Designing a minibinder for CutA1, one mutation at a time

The target is CutA1, a bacterial divalent ion tolerance protein, and the binder is an 82-residue minibinder.

Target sequence: MTDLDPIFVNIPVPTREEGKQLCHQLLEKDLCGTAKLHDNVHLMWKEENKVQGDDINLMTLKTTRGKLANIHEFILKNHSWGTPCIEVVPILADLC

Starting binder sequence: MSEEERRRERARRFIRRNLRQSIRNLRRAGDPEEAAVEIEFYRKALRIAGDDVRDLFRQAIEVFRRLGAEEPARQVEAILNS

Predicted structure:
């Protein structure tokens, strides 16, 4: 995987307002080419043998592998919750 | 419950969830350097979630020591005991 390979980076955020602010800043810093903010994502997980859930917002960044370390650093510094659950999805083909 | 208290409870739940996932990833990867151990995340987690994450801090310390990662273990332990 090279630094120019396209990836999606998924980052949960607590509110639409924070999501818009972070997306705006990431774009200003050239850390992604586009950013999508998904509203009303119902996140579910199991904890202590019980299923938990909450409605979140989800940022999806389209960017390149080489920018990932800087995105991670930006999120750790600026995200209100800090988030070790940044998920990276390779894009097999981008036919734009 | 007030809106502010609801927001804080929600933050604690997510910090706890994220920390559990981070520990799970560390166990699976077996390499704390590649698992991107971020000491600032532990500071933020304790500041925001307080007592709700102390059991998970202890789990993280145990995993780091099992992997021979003594420096991260000591750093997390220092935060836990601050």
């Amino acid at each position: 995987m090279t630094d120019l390979d396209p990836i999606f980076v998924n980052i949960p955020v607590p509110t639409r307002e924070e999501g818009k602010q972070l997306c705006h800043q990431l774009l200003e810093k050239d850390l992604c080419g586009t950013a999508k903010l998904h509203d009303n994502v119902h996140l579910m997980w199991k904890e202590e043998n019980k299923v938990q859930g909450d409605d979140i917002n989800l940022m999806t960044l389209k960017t390149t592998r080489g920018k990932l370390a800087n995105i991670h650093e930006f999120i750790l510094k600026n995200h209100s919750w800090g988030t070790p659950c940044i998920e990276v999805v390779p894009i097999l083909a981008d036919l734009c | 419950m007030s809106e502010e208290e609801r927001r804080r409870e929600r933050a604690r739940r997510f910090i706890r969830r994220n920390l559990r996932q981070s520990i799970r990833n560390l166990r699976r990867a077996g390499d704390p350097e590649e698992a991107a151990v971020e000491i600032e995340f532990y500071r933020k987690a304790l500041r925001i979630a307080g007592d709700d994450v102390r059991d998970l801090f202890r789990q993280a310390i145990e995993v780091f020591r099992r992997l021979g990662a003594e420096e991260p273990a000591r750093q997390v332990e220092a935060i836990l005991n601050s």

Every structure and every change in binding described here is a model's prediction, and none of it has been measured in the lab.

The first variant is F14H, in the binder's first helix. In the starting design, Phe14 packs against the target's Leu43, Asp54, Ile56 and Trp81. F14H is predicted to bring a large gain in affinity, so it becomes the current lead. His14 still packs on Asp54 and Trp81, adds Trp45, and forms a hydrogen bond to Asp54, while the contacts with Leu43 and Ile56 go. A likely reason is that histidine is both aromatic and polar, so it can sit beside tryptophans and also satisfy an acidic neighbor.

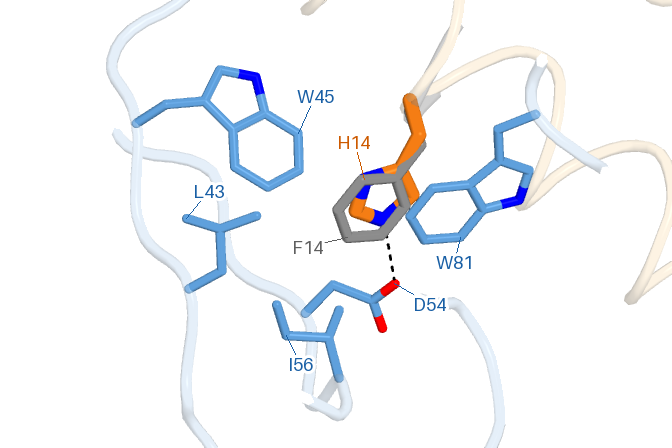
Close-up of F14H, with the old side chain in gray, the new one in orange, and the target's Leu43, Trp45, Asp54, Ile56 and Trp81 in blue. Throughout, dashed lines are the polar contacts of just the one model drawn; the text follows the consensus of the predictions, so the two can differ.

The next variant changes the same position again, with H14V. The residue being replaced is the histidine that packs on the target's Trp45, Asp54 and Trp81 and hydrogen-bonds to Asp54. In the H14V variant, the binder's predicted hold on the target is much weaker, and the lead keeps His14. The model no longer settles on a reliable placement for the binder, so there are no new contacts to read. Valine is neither aromatic nor polar, which probably leaves it with little to offer Asp54 or the tryptophans.

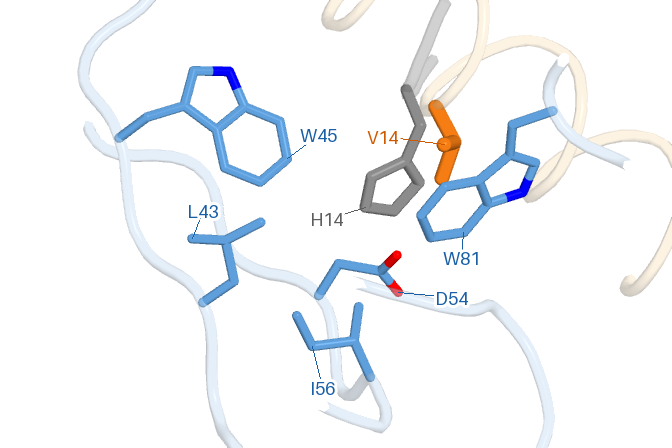
Close-up of H14V beside the target's Leu43, Trp45, Asp54, Ile56 and Trp81.

A11F swaps a small residue for a large aromatic one, one helical turn before His14. Ala11 only grazes the target's Trp81. The predicted effect of A11F on target engagement is a reduction relative to the current lead, so alanine stays. Phe11 actually gains contacts, packing on Pro14, Ser80 and Trp81. Elsewhere, though, the binder's Arg20 loses its salt bridge with Glu48 and Lys44 loses its packing on Leu76. The larger ring may be crowding the interface and costing more than it brings.

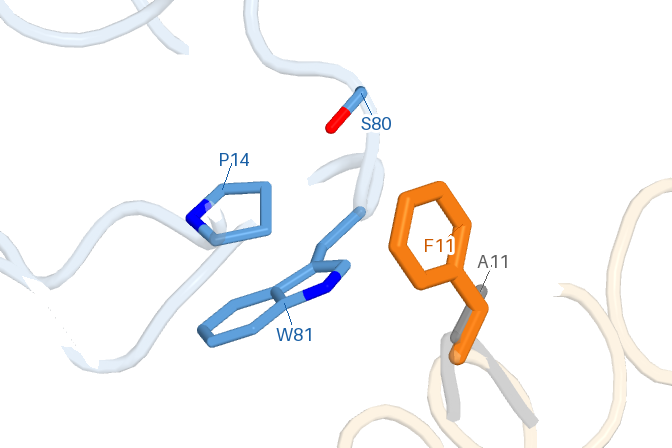
Close-up of A11F beside the target's Pro14, Ser80 and Trp81.

Three mutations come together in the next variant: R13Q, R17W and I48Y. Arg13 packs on the target's Trp45 and hydrogen-bonds to the backbone of Gly53, Arg17 packs on Leu43 and Trp45, and Ile48, in the second helix, lightly touches Ser80, Trp81 and Gly82. The model suggests that this trio leaves affinity for the target much lower than before, and the lead is unchanged. The predicted binding position is unreliable, so the contacts cannot say which mutation does the harm. Two of the three do remove a positive charge from a side of the helix that faces acidic residues, which may contribute.

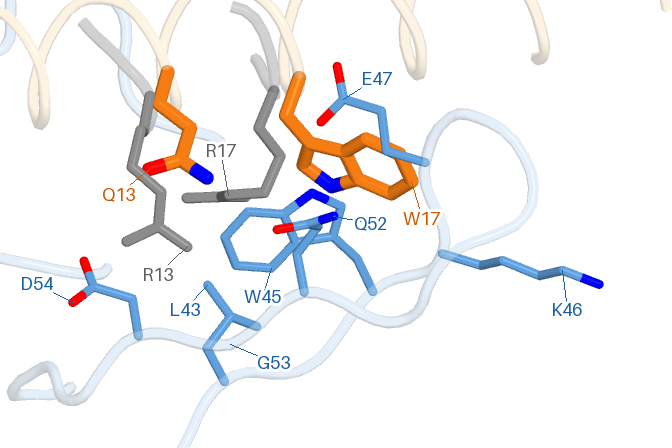
Close-up of R13Q and R17W beside the target's Leu43, Trp45, Lys46, Glu47, Gln52, Gly53 and Asp54.

The next variant combines R16I, E38S and K44E. Arg16 forms a salt bridge with the target's Glu47. In the second helix, Glu38 packs on Leu76, while Lys44 packs on Leu76 and Gly82 and hydrogen-bonds to the backbone of Leu76 and His79. Together the three appear, by prediction, detrimental to binding, and none is kept. Ile16 merely brushes Glu47, Ser38 does the same with Leu76, and Glu44 keeps only a slight touch on Gly82. The lost salt bridge and the lost lysine hydrogen bonds are plausible causes, but the variant cannot separate them.

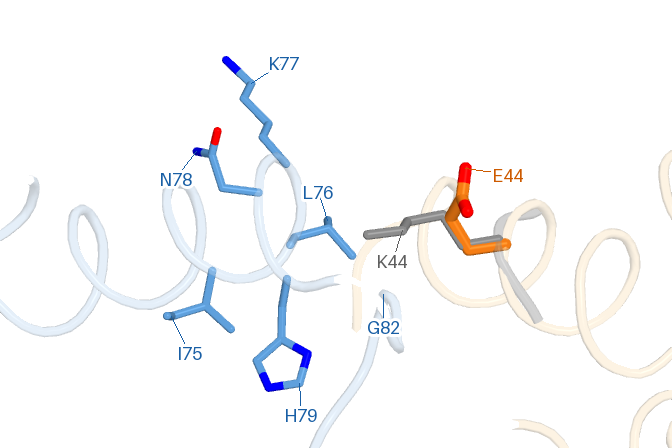
Close-up of K44E beside the target's Ile75, Leu76, Lys77, Asn78, His79 and Gly82.

R16I returns in the next variant, this time with I15V and F41I. Ile15 packs on the target's Trp81, Arg16 bridges to Glu47, and Phe41, in the second helix, packs on Thr83. Should these three be made, recognition of the target is expected to deteriorate, so the lead stands. Val15 and Ile41 keep the contacts of the residues they replace, and the binder's Ile48 even picks up packing on Trp81. The clearest loss is again the salt bridge to Glu47, since isoleucine carries no charge. That makes R16I a suspect, though not a proven one.

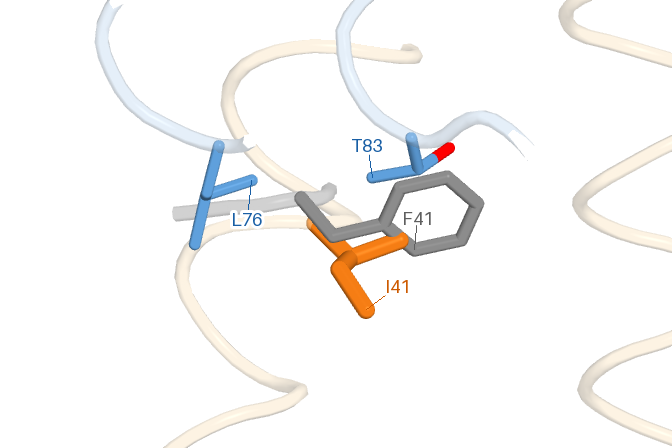
Close-up of F41I beside the target's Leu76 and Thr83.

R13Y and Q21M make up the next variant. Arg13 packs on the target's Trp45 and hydrogen-bonds to the backbone of Gly53, and Gln21 packs on Cys85. The pair is predicted to bring a loss of affinity, and neither mutation is carried forward. Tyr13 still packs on Trp45 and forms hydrogen bonds to Trp45 and Glu47, while Met21 stays on Cys85. However, the salt bridges from the binder's Arg16 to Glu47 and Arg20 to Glu48 both disappear. The neutral tyrosine may engage this acidic patch less well than arginine, even with its own hydrogen bonds.

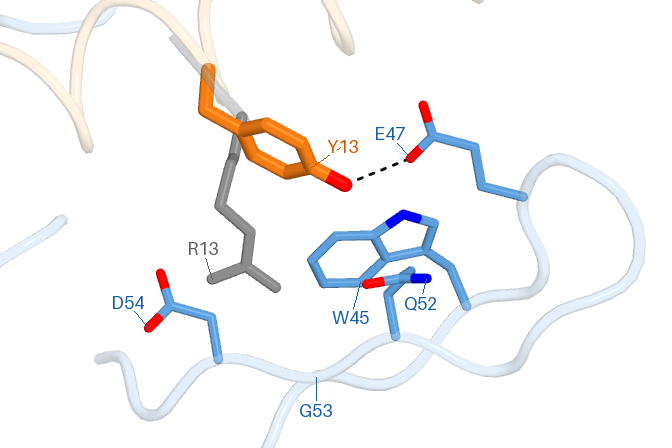
Close-up of R13Y beside the target's Trp45, Glu47, Gln52, Gly53 and Asp54.

The next variant pairs R13V with R17S. The two arginines being replaced share the target's Trp45. Arg13 also hydrogen-bonds to the Gly53 backbone, and Arg17 also packs on Leu43. In this variant, the binder's predicted hold on the target is weaker, so both arginines remain in the lead. Val13 keeps only the packing on Trp45, and Ser17 packs on and hydrogen-bonds to Trp45 but no longer reaches Leu43. Both replacements are shorter and uncharged, which probably leaves this part of the site less well covered.

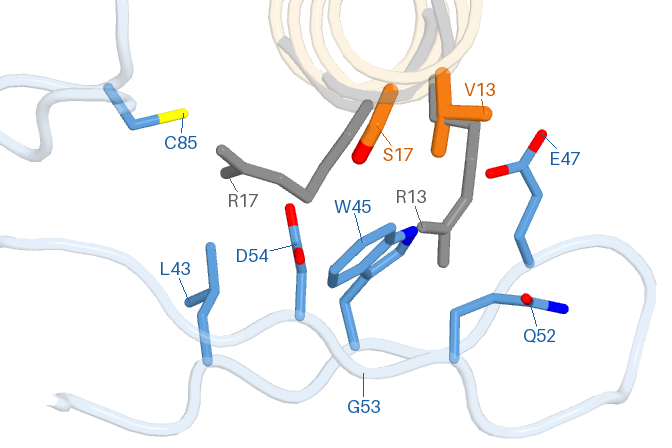
Close-up of R13V and R17S beside the target's Leu43, Trp45, Glu47, Gln52, Gly53, Asp54 and Cys85.

R13L, I15Y and N18L are tried together next. Arg13 has the contacts just described, Ile15 packs on the target's Trp81, and Asn18 packs on Pro84. The predicted effect of the trio on target engagement is a large reduction relative to the current lead, which stays as it was. The binder has no dependable predicted placement, so nothing can be said about what the new side chains touch or which one is at fault.

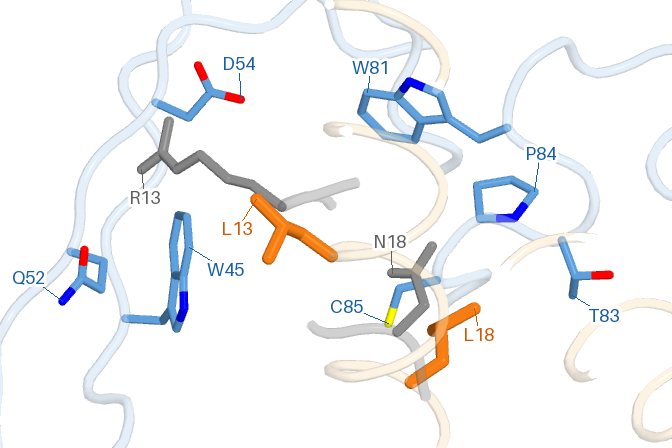
Close-up of R13L and N18L beside the target's Trp45, Gln52, Asp54, Trp81, Thr83, Pro84 and Cys85.

F41H is a single mutation in the second helix, where Phe41 packs on the target's Thr83. The model suggests that F41H leaves affinity for the target higher than before, and His41 joins His14 in the lead. The contacts do not explain this well. His41 packs on Thr83 just as phenylalanine did, and the binder's Lys44 loses its packing on Leu76. Histidine's greater polarity may suit this spot, but that is only a guess.

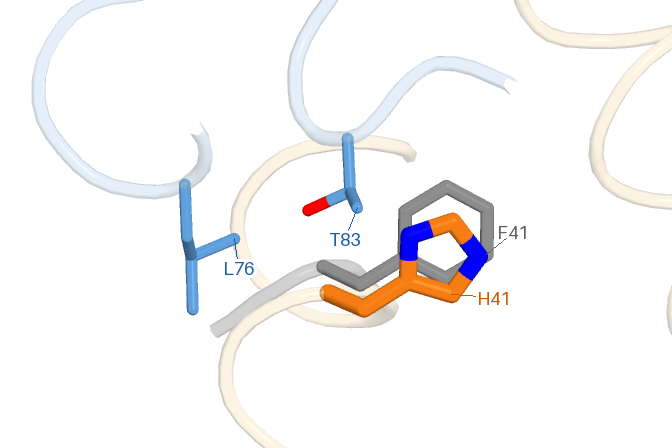
Close-up of F41H beside the target's Leu76 and Thr83.

The next variant joins R20F and E40G. Arg20 packs on the target's Glu47 and forms salt bridges with both Glu47 and Glu48, while Glu40, in the second helix, packs on Leu76. The two mutations appear, by prediction, detrimental to binding, and the lead does not change. Phe20 only skims Lys46, and Gly40 has no lasting contact with the target. An uncharged ring cannot replace arginine's attraction to two glutamates, a likely part of the loss, although the glycine may add to it.

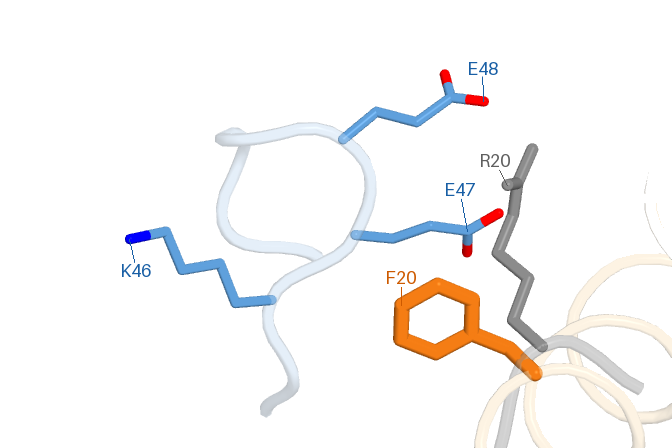
Close-up of R20F beside the target's Lys46, Glu47 and Glu48.

A11L and K44L come next. Ala11 lightly touches the target's Trp81, and Lys44 packs on Gly82 and hydrogen-bonds to the backbone of Leu76 and His79. Should both be made, recognition of the target is expected to deteriorate badly, so alanine and lysine stay. Leu11 packs more fully on Trp81 and Leu44 stays against Gly82, but the lysine's hydrogen bonds are gone, as leucine has no polar group to make them. The binder's own Asp55 also ends up near the target's Glu48, where like charges repel.

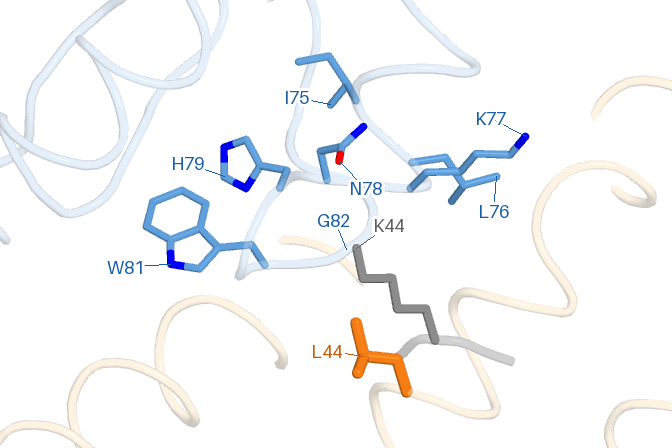
Close-up of K44L beside the target's Ile75, Leu76, Lys77, Asn78, His79, Trp81 and Gly82.

N18M and Q21E sit close together near the end of the first helix's contact surface. Asn18 packs on the target's Pro84 and Cys85 and hydrogen-bonds to the backbone of Thr83 and Cys85, and Gln21 packs on Cys85. The pair is predicted to bring a gain in affinity, and both mutations enter the lead. Met18 gives up the hydrogen bonds but packs on Thr83, Pro84 and Cys85, and Glu21 stays on Cys85. Methionine's larger nonpolar surface may suit this stretch, though the pair was never split, so the credit is shared.

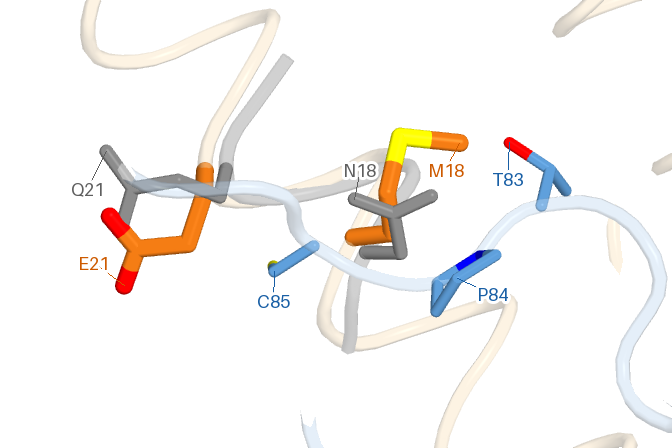
Close-up of N18M and Q21E beside the target's Thr83, Pro84 and Cys85.

The next variant carries R24E, E38M and A60L. Of the three original residues, only Glu38 contacts the target, packing on His72. Arg24 in the first helix and Ala60 in the third have no steady contact. In this variant, the binder's predicted hold on the target is stronger, and all three mutations are carried forward. Yet Met38 only grazes His72, and Glu24 and Leu60 touch nothing. What changes is elsewhere: the binder's Arg17 gains a salt bridge with Glu87, and Arg20 regains its bridges to Glu47 and Glu48. The contacts do not show which mutation is responsible.

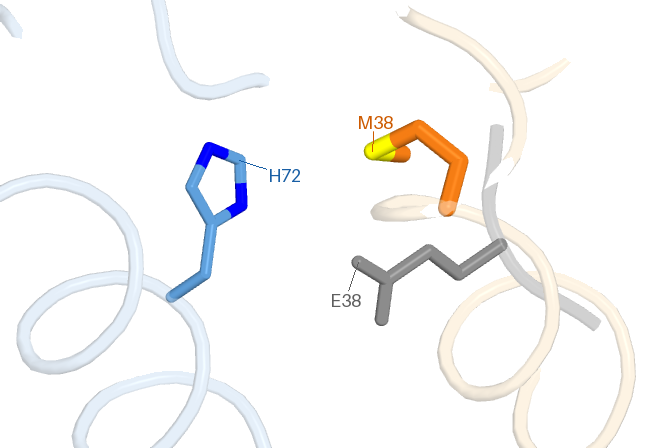
Close-up of E38M beside the target's His72.

H14F, M18D and H41Y are made together next. His14 packs on the target's Trp45, Asp54 and Trp81 and hydrogen-bonds to Asp54. Met18 packs on Thr83, Pro84 and Cys85, and His41 packs on His72 and Leu76 with a hydrogen bond to His72. The predicted effect on target engagement is a large reduction relative to the current lead, which keeps all three residues. Phe14 loses Trp45 and the hydrogen bond. Asp18 holds the same three neighbors and adds a hydrogen bond to Thr83, and Tyr41 shifts to Ile75, Leu76 and Gly82 while bonding to the His72 backbone. The loss of histidine's polar contact with Asp54 is one plausible cause among several.

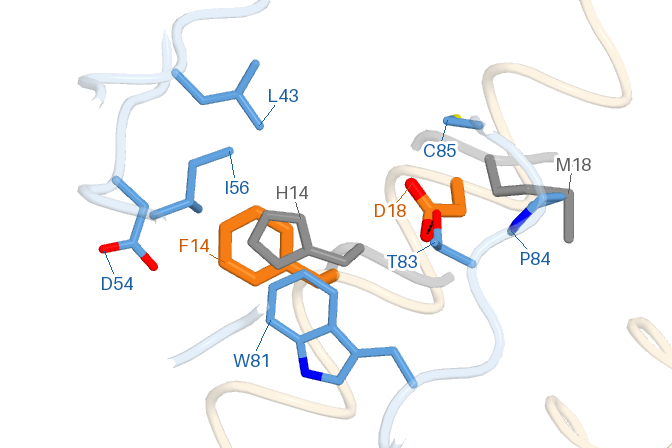
Close-up of H14F and M18D beside the target's Leu43, Asp54, Ile56, Trp81, Thr83, Pro84 and Cys85.

R20H tests a single position. Arg20 packs on the target's Glu47 and forms salt bridges with Glu47 and Glu48. The model suggests that R20H leaves affinity for the target about where it was, so the lead keeps arginine. His20 still packs on Glu47 but makes neither salt bridge. Histidine's polar ring may be compatible enough with the glutamate to make up for them.

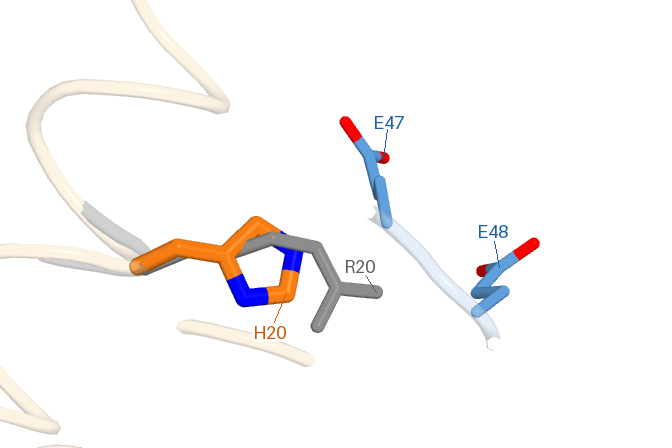
Close-up of R20H beside the target's Glu47 and Glu48.

I15F, E21D and M38R form the next variant. Ile15 lightly touches the target's Trp81 and Thr83, Glu21 packs on Cys85, and Met38 brushes His72. The three together appear, by prediction, strongly detrimental to binding, and none is kept. The predicted placement is again unreliable, so neither the contacts nor the combination reveals which mutation matters most.

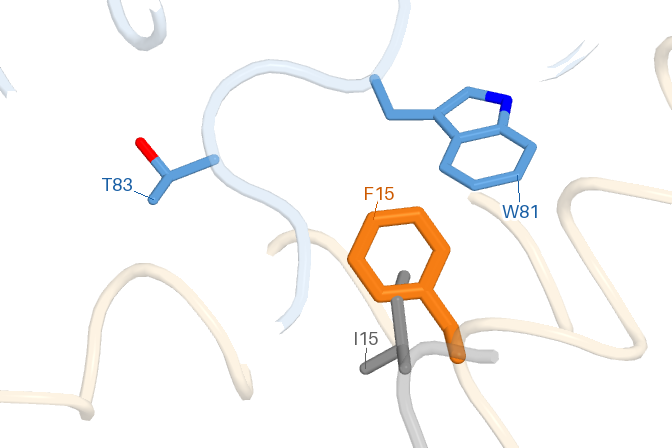
Close-up of I15F beside the target's Trp81 and Thr83.

H14F reappears with G30R and H41F. His14 and His41 hold the contacts described above, including hydrogen bonds to the target's Asp54 and His72, while Gly30 lies in a loop and has no steady contact. Should these three be made, recognition of the target is expected to deteriorate sharply, and the lead is unchanged. No trustworthy binding position emerges. Both phenylalanines give up a side chain able to hydrogen-bond, which may matter, but the loop mutation cannot be ruled out.

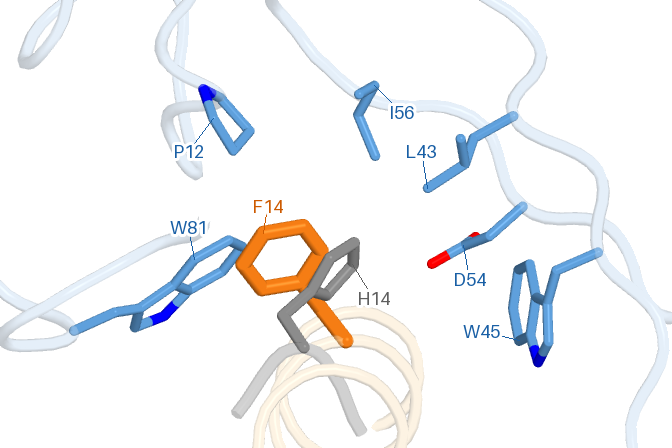
Close-up of H14F beside the target's Pro12, Leu43, Trp45, Asp54, Ile56 and Trp81.

M18D, V37L and H41F are combined next. Met18 packs on the target's Thr83, Pro84 and Cys85, Val37 packs on His72, and His41 packs on His72 and Leu76 and hydrogen-bonds to His72. This variant is predicted to suffer a large loss of affinity, so the lead stands. Asp18 keeps its three neighbors, Leu37 loses His72, and Phe41 packs more widely, on His72, Leu76, Gly82, Thr83 and Pro84, but without the hydrogen bond. The binder's Arg17 also loses its salt bridge with Glu87. Asp18 may be a poor match here because its charge gains no partner among those neighbors.

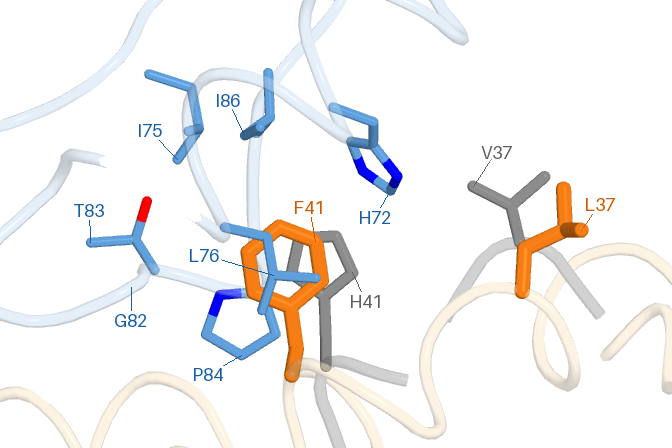
Close-up of V37L and H41F beside the target's His72, Ile75, Leu76, Gly82, Thr83, Pro84 and Ile86.

The best design overall is therefore the lead that carries F14H, N18M, Q21E, R24E, E38M, F41H and A60L. It is predicted to bind far better than the starting design.

Final binder sequence: MSEEERRRERARRHIRRMLRESIENLRRAGDPEEAAVMIEHYRKALRIAGDDVRDLFRQLIEVFRRLGAEEPARQVEAILNS

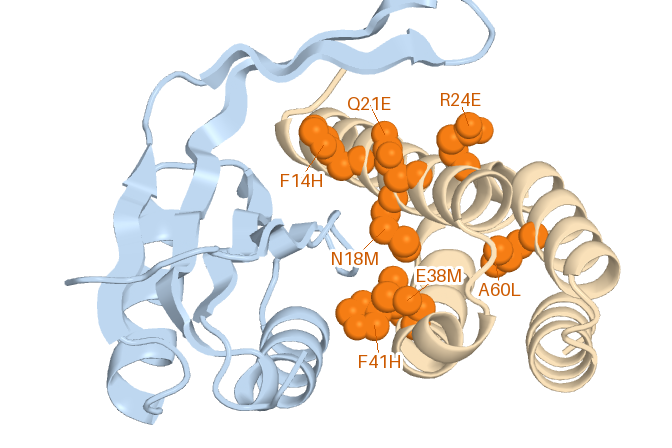
The whole final complex, with the target in pale blue, the binder in pale orange, and the side chains that differ from the start as orange spheres.

What does this target want from a binder? The predictions favor a first helix that does most of the work. Position 14 gives the clearest lesson: histidine, aromatic and polar at once, suits the space between the target's Asp54 and its tryptophans Trp45 and Trp81. Phenylalanine is predicted to be much weaker there, and so is valine.

Around it, the target's acidic residues, Glu47, Glu48, Asp54 and Glu87, favor positive charge. Arginines at 13, 16 and 17 look worth keeping, since every variant that replaced one was predicted to be worse, though always alongside other mutations. Position 20 is more forgiving: histidine is predicted to match arginine, while phenylalanine appeared only in a losing pair.

Near Thr83, Pro84 and Cys85, methionine at 18 looks favorable in company with glutamate at 21, while variants with leucine or aspartate at 18 fared much worse, each with other changes. Position 11 is best kept small, because phenylalanine alone was predicted to hurt.

On the second helix, histidine at 41 is favored over phenylalanine, and lysine at 44 seems useful for its hydrogen bonds to the target's backbone, although its replacements were never tested alone. The main things to avoid are trading charged or polar partners for plain greasy ones beside the acidic patch, and assuming that more contact means better binding. Several variants gained packing and were still predicted to be weaker.